# Nanobody design against a nucleotidyltransferase domain-containing protein

Target, from the PVC group: MSGARTVERRRAPQLARRYARALRAELAGQVRLITLYGSRARGDAHAGSDYDFLVVLDSPTQKERETVMATGAQLLLETDQLCTALVYSPEQWEQVQQSPLGWNILREGVEL

Starting nanobody, numbered sequentially along its chain: EVQLVESGGGLVQAGGSLRLSCVASGITISLDSLAWYRQPPGNERDWVATIILDVTKYADSVKGRFTVSRDNAKNTLYLQMNSLEPEDTATYYCWDYQQPIWGQGTLVTVSS

This is the structural model for those sequences.
Amino acid sequence: MSGARTVERRRAPQLARRYARALRAELAGQVRLITLYGSRARGDAHAGSDYDFLVVLDSPTQKERETVMATGAQLLLETDQLCTALVYSPEQWEQVQQSPLGWNILREGVEL
Amino acid sequence: EVQLVESGGGLVQAGGSLRLSCVASGITISLDSLAWYRQPPGNERDWVATIILDVTKYADSVKGRFTVSRDNAKNTLYLQMNSLEPEDTATYYCWDYQQPIWGQGTLVTVSS
Repeated sequence: MSGARTVERRRAPQLARRYARALRAELAGQVRLITLYGSRARGDAHAGSDYDFLVVLDSPTQKERETVMATGAQLLLETDQLCTALVYSPEQWEQVQQSPLGWNILREGVEL
Repeated sequence: EVQLVESGGGLVQAGGSLRLSCVASGITISLDSLAWYRQPPGNERDWVATIILDVTKYADSVKGRFTVSRDNAKNTLYLQMNSLEPEDTATYYCWDYQQPIWGQGTLVTVSS
């Protein structure tokens, strides 16, 4: 019997984990999902590549969207790395899952 | 429905300047997380600059020559382009990280 399955999980980059921790600290119980996608999730990024995030919040208000943006701005200031996010409610995320963008996130995303 | 409309492109001689505008329309548009991209003829779109809140980042090829700014009262993002070179010839697009839809762009042609 052969055919051992190699289970190799791509570890989320340190900056992505830092971004997710900062968001959860600021938004606590409102966060339903944070997913890294794009080249940083696929592993084909170069040094200047963006970090693209999906952030699903229970009921995103303007204040919560501003909190997400402020987190990205602070990391850009501190690290010179772009961390940007799509912020959706669960209903909006369900709708996006019917599009090529949603398919890519589901296929390549790294949950944080 | 959200739309971003670019304008201000044209023909300019090398060494010249242009200011591009990107006007956002829609009920709840935020100018807090936006970018400029460009697509040279026959090539892929290249990132030019990003602004998140008040923090900016520029591609190395435009650093020191291009400046991003915004006027929230007018829902407008600007790209001031100085010391233009022929390789800056491209169609320029603005991009909203929260609503990833491209507009028609505005053509900049830099002649020798």

All structures here are computer models, and the binding outcomes are predictions drawn from them rather than measurements.

## V55W/P100M

Is V55W/P100M likely to make the starting binder stickier?

Result: No, likely less sticky. The start remains the parent, meaning the best design so far. Its V55, in CDR2, rests against target helix residues A73, L76 and L77, and its P100, in CDR3, against target L86. The mutant has no reliable pose, and neither swap can be singled out.

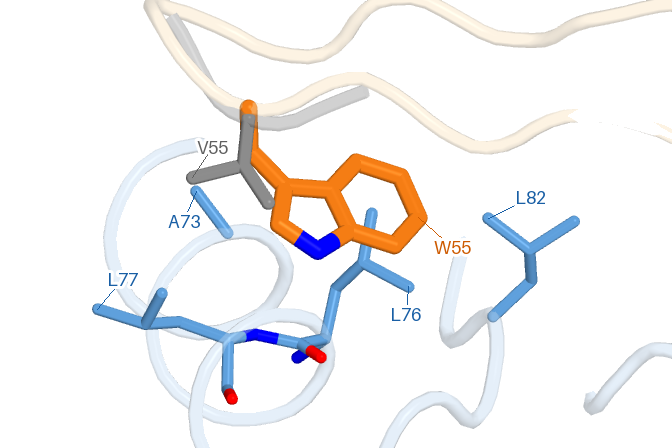
V55W overlaid on the parent's pose near target A73, L76 and L77, with the old side chain gray, the new orange and target residues blue. Here and below, any dashes link polar atoms that lie close in one sampled model; the text goes by what most predictions agree on, which may be fewer bonds.

## Y97F/P100T

What should Y97F/P100T do to target engagement?

Result: Probably weaker engagement. In the parent, CDR3 residues Y97 and P100 touch target strand residues T84 and L86, respectively. With the tyrosine hydroxyl and proline ring both gone, the model cannot place the binder confidently.

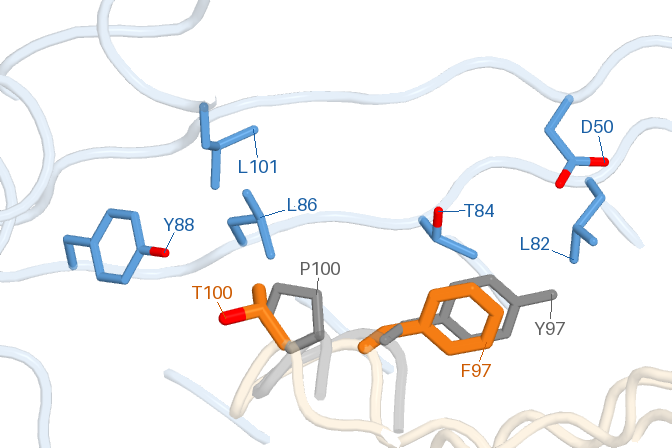
Y97F/P100T near target L82, T84 and L86.

## D32N/S33T

Is D32N/S33T an improvement over the parent?

Result: Yes, a large predicted improvement, and it becomes the parent. Both CDR1 residues originally touch target M69, with D32 near the similarly charged target E66. Neutral N32 only grazes M69, while T33 meets target L82 and T84.

Binder L31, I52 and Y97 gain contacts with target E66, G72 and L82, respectively, while W47 and P100 lose theirs. Reduced repulsion and new packing may both contribute.

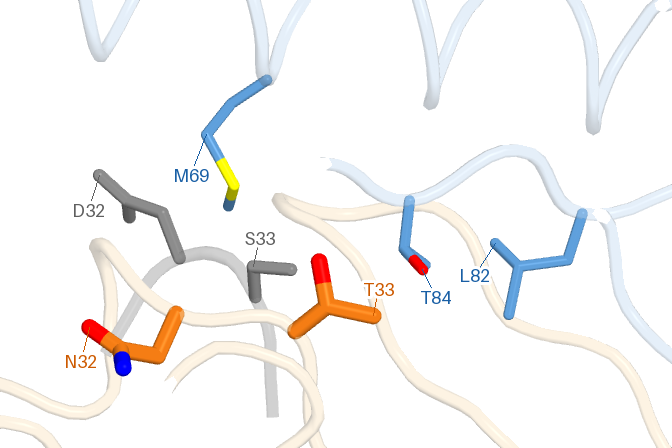
D32N/S33T beside target M69, L82 and T84.

## K57F/Q98R

Might K57F/Q98R bind more poorly?

Result: Yes, far poorer binding is expected. The parent's K57, in CDR2, lies against target L76 and D80 and hydrogen-bonds to the D80 backbone, which phenylalanine's side chain cannot do. Its Q98, in CDR3, just brushes target A85 and L86. No dependable pose emerges.

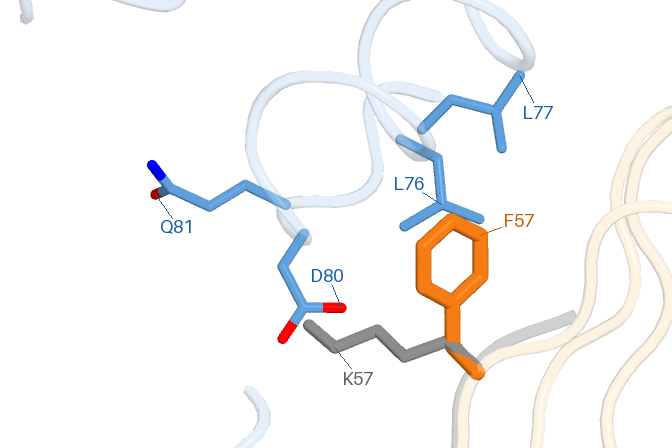
K57F overlaid on the parent's pose near target L76 and D80.

## K57V/Y97Q

Does K57V/Y97Q hold the target more firmly?

Result: No, much less firmly, by prediction. Valine lacks the reach and hydrogen-bond donor of binder K57, and glutamine removes the ring that lies on target L82 and T84. Either loss could explain why the mutant finds no convincing pose.

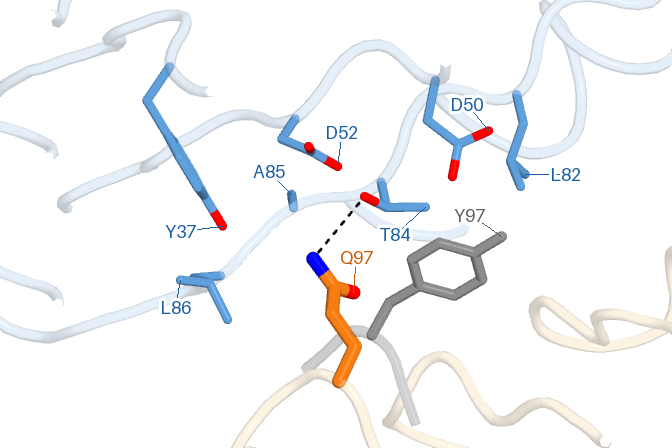
Y97Q near target L82 and T84.

## T33W/T50I

Is T33W/T50I likely to make the binder stickier?

Result: No, likely far less sticky. Binder T33 and CDR2 residue T50 both touch target L82, and T33 also meets T84. Larger side chains may crowd this patch, though the mutant's pose is too uncertain to show it.

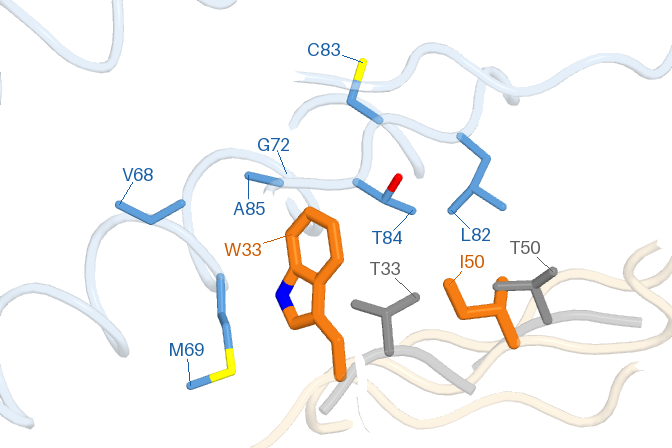
T33W/T50I around target L82 and T84.

## T28S

What should T28S do to target engagement?

Result: Probably stronger engagement, so this becomes the parent. Neither threonine nor serine at this CDR1 position holds a steady target contact. Binder Q98 gains a hydrogen bond to the backbone of target A85, but the contacts do not explain how the swap brings this about.

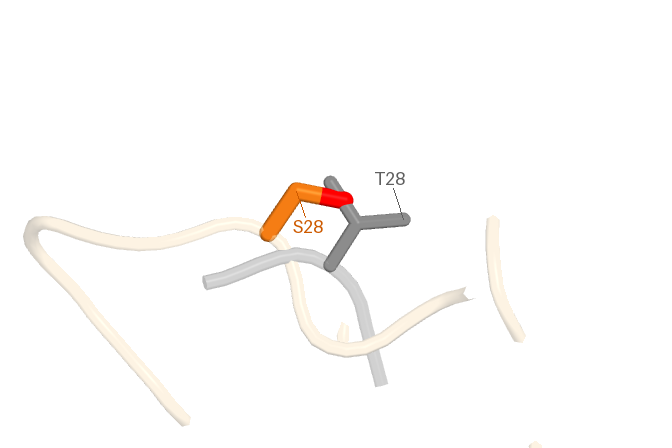
T28S, with no target residue close enough to draw.

## K57A

Is K57A an improvement over the parent?

Result: No, a predicted step backward. Alanine still touches target L76 but loses both the packing and the backbone hydrogen bond at target D80. Binder L53 also leaves target A73. This single swap suggests that lysine's length and amino group help secure CDR2.

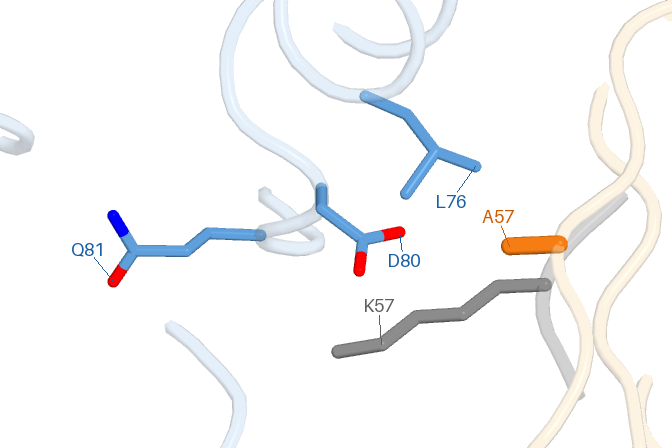
K57A near target L76 and D80.

## V55W

Might V55W alone bind more poorly?

Result: Yes, far poorer binding is expected. The parent's valine nestles against target A73, L76 and L77, whereas tryptophan yields no trustworthy pose. Both are hydrophobic, so size is the likely problem, as it may be in V55W/P100M.

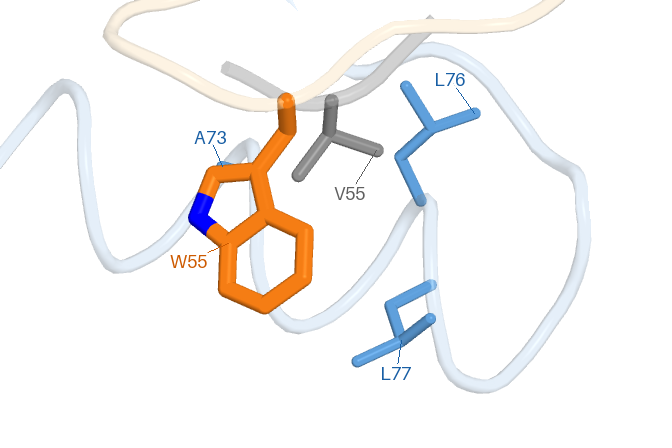
V55W beside target A73, L76 and L77.

## L53I/K57M

Does L53I/K57M hold the target more firmly?

Result: No, much less firmly, by prediction, and without a settled pose. Binder L53, in CDR2, lies on target M69, A70 and A73, where isoleucine's earlier branching may fit badly. Methionine roughly keeps K57's length but cannot donate its hydrogen bond to target D80. Either swap could be responsible.

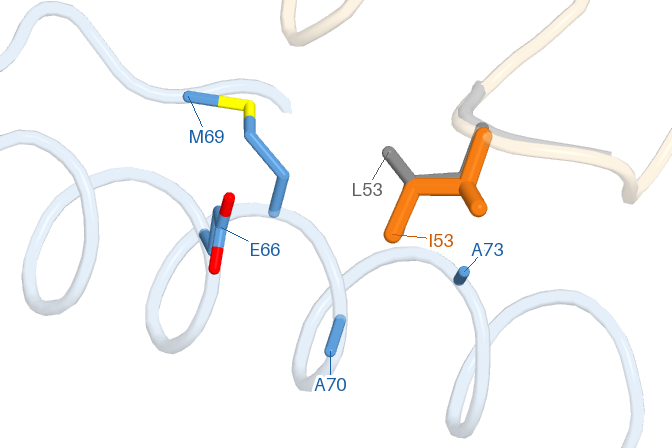
L53I near target M69, A70 and A73.

## Y97K/P100L

Is Y97K/P100L likely to make the binder stickier?

Result: Yes, likely stickier, and it becomes the parent. Binder Y97 by now hydrogen-bonds to target D50 and touches L82 and T84. Lysine keeps the T84 contact and forms a salt bridge with target D52. L100 reaches target L86, which P100 no longer holds.

Binder W47 and K57 regain target L82 as T33 loses it. Positive charge plausibly suits this acidic patch, but the swaps arrive together.

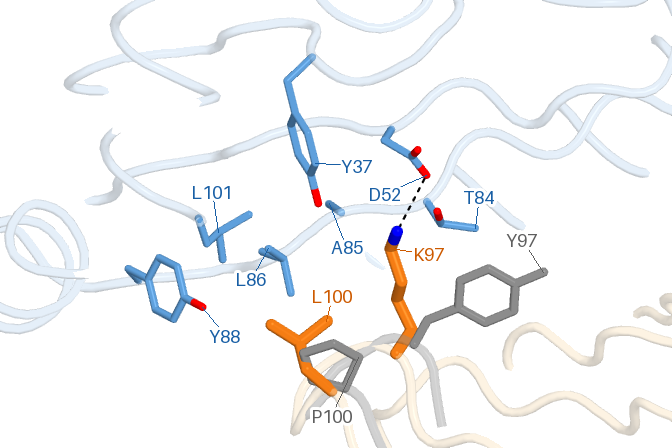
Y97K/P100L near target D52, T84 and L86.

## L31F/Q98V

What should L31F/Q98V do to target engagement?

Result: Probably much weaker engagement. The parent's L31, in CDR1, touches target Q62, R65 and E66, and its backbone hydrogen-bonds to R65. Phenylalanine keeps only E66. Binder Q98, now hydrogen-bonded to the target V87 backbone, becomes a valine that merely skims target L86. Both losses may count.

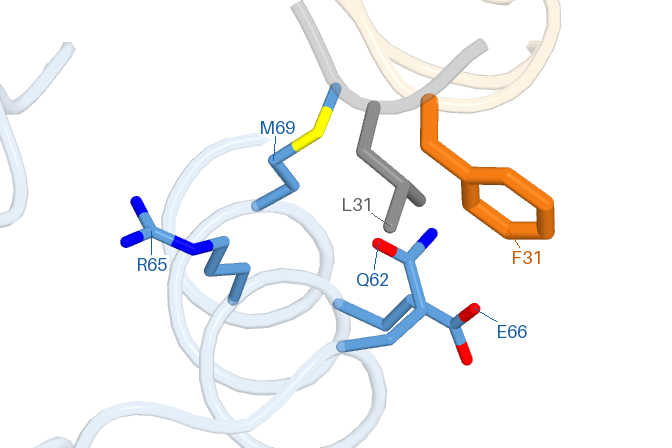
L31F beside target Q62, R65 and E66.

## L100F

Is L100F an improvement over the parent?

Result: No, it is predicted to be on par, so the parent stays. Phenylalanine keeps target L86 and adds L101, while framework residue W47 loses target L82. The extra hydrophobic surface brings no apparent net benefit.

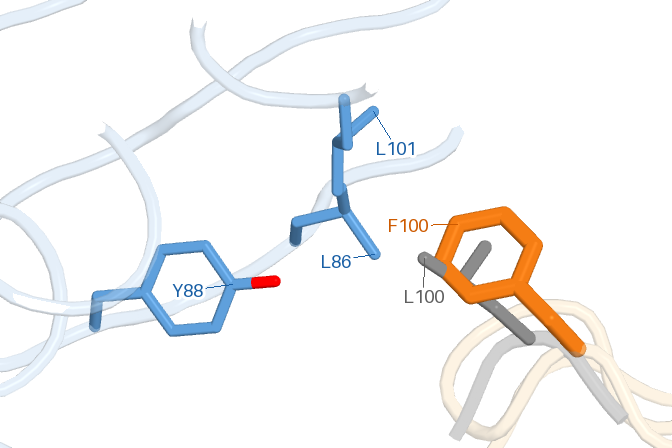
L100F near target L86 and L101.

## L100D

Might L100D bind more poorly?

Result: No, binding should be similar, and the parent stays. Aspartate has no lasting target contact, but binder K97 and Q98 take up target L86, and binder I52 adds target T84. Position 100 seems tolerant, which points indirectly to K97 as the main source of the Y97K/P100L gain.

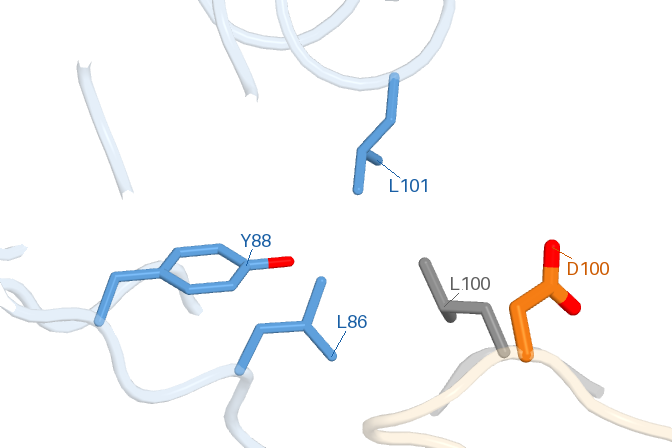
L100D near target L86, Y88 and L101.

## T50R

Does T50R hold the target more firmly?

Result: No, much less firmly, by prediction. Arginine keeps threonine's contact with target L82 and adds a salt bridge to target D50. However, binder W47 and K57 both lose L82, and binder T33 trades packing on target T84 for a hydrogen bond. The long side chain seems to disturb more than its charge repays.

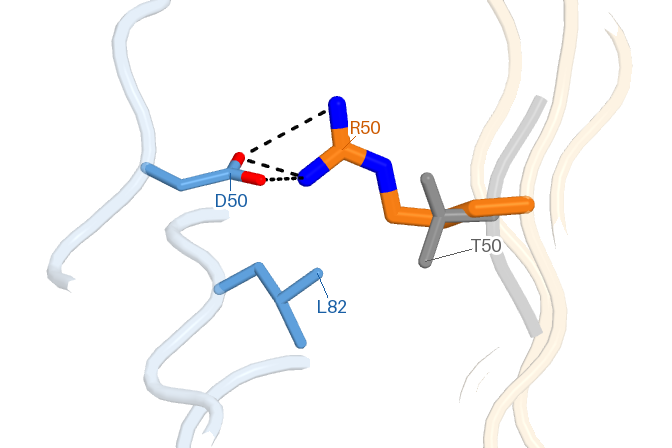
T50R beside target D50 and L82.

## N32D/T33S

Is N32D/T33S likely to make the binder stickier?

Result: No, likely unchanged, so the parent stays. Binder N32's hydrogen bond to target R65 gives way to slight contact between D32 and target M69. Serine keeps threonine's contact with target T84, which binder I52 also reaches. Undoing the earlier large gain costs little here, so its value apparently depends on the rest of the binder.

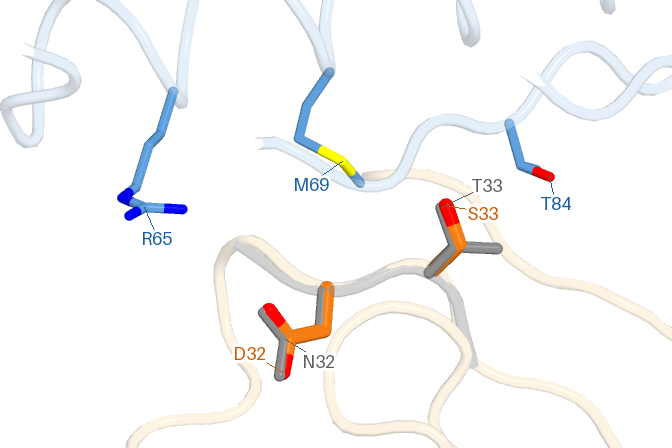
N32D/T33S near target R65, M69 and T84.

## T33V/K97Y

What should T33V/K97Y do to target engagement?

Result: Probably weaker engagement. Both new residues keep target T84 and add L82, while binder W47 and K57 lose L82. Tyrosine replaces the salt bridge to target D52 with a hydrogen bond to target D50, possibly a poor trade, though valine may share the blame.

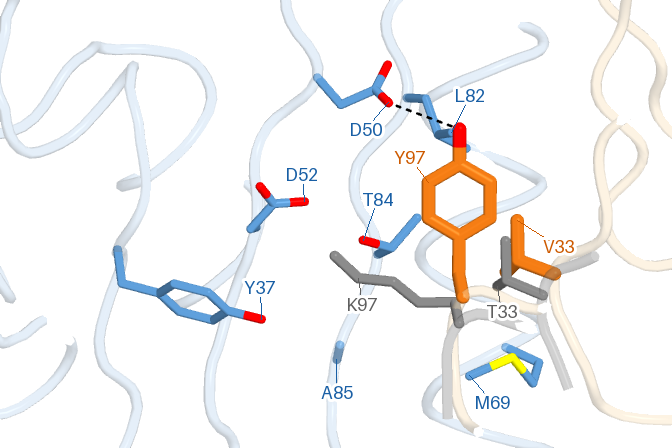
T33V/K97Y near target D50, D52, L82 and T84.

## K97Y/Q98N

Is K97Y/Q98N an improvement over the parent?

Result: No, a predicted step backward. Tyrosine again exchanges target D52 for D50 and L82, and the shorter N98 hydrogen-bonds to the backbone of target A85 instead of V87. Binder W47 and K57 lose target L82, and T33 loses target T84. Two setbacks sharing K97Y support lysine, although neither isolates it.

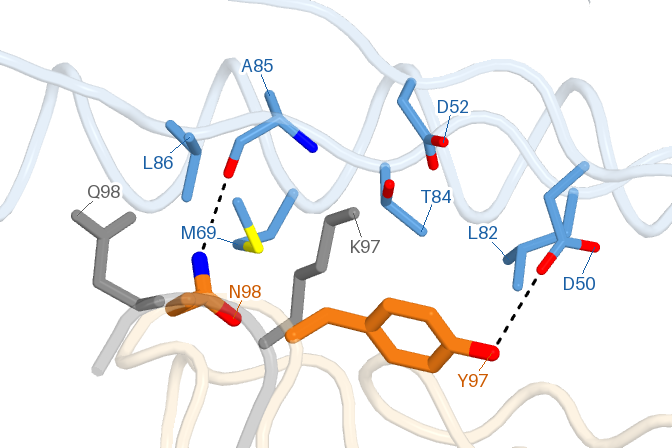
K97Y/Q98N near target D50, D52, T84 and A85.

## The final design

The best design carries T28S/D32N/S33T/Y97K/P100L. It is predicted to bind far better than the start, with a confidently modelled interface.

Final sequence: EVQLVESGGGLVQAGGSLRLSCVASGISISLNTLAWYRQPPGNERDWVATIILDVTKYADSVKGRFTVSRDNAKNTLYLQMNSLEPEDTATYYCWDKQQLIWGQGTLVTVSS

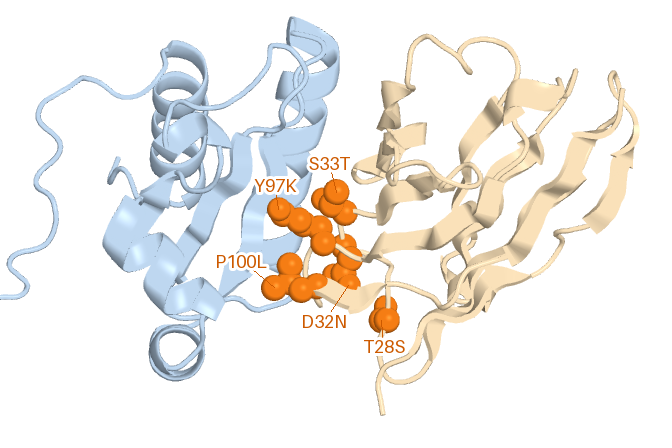
The final complex, with the target pale blue, the binder pale orange and side chains that differ from the start as orange spheres.

## What the target wants

The predictions favor modestly sized hydrophobic side chains at binder I52, L53 and V55, covering the target helix from M69 to L77. Binder L31 meets target Q62, R65 and E66, while W47, a small T50 and I52 gather around target L82.

The favored polar contacts come from long side chains: binder K57 to the target D80 backbone, K97 to the acidic target D52, and Q98 to the target V87 backbone. Evidence is most direct for K57, since the other two change only in paired swaps.

Small polar residues suit binder positions 32 and 33, and position 100 accepts varied chemistry. Serine is favored at 28 for reasons that remain unclear. The predictions argue against tryptophan at 55, shortening K57, and arginine at 50, where a new salt bridge comes at the expense of the packing around target L82.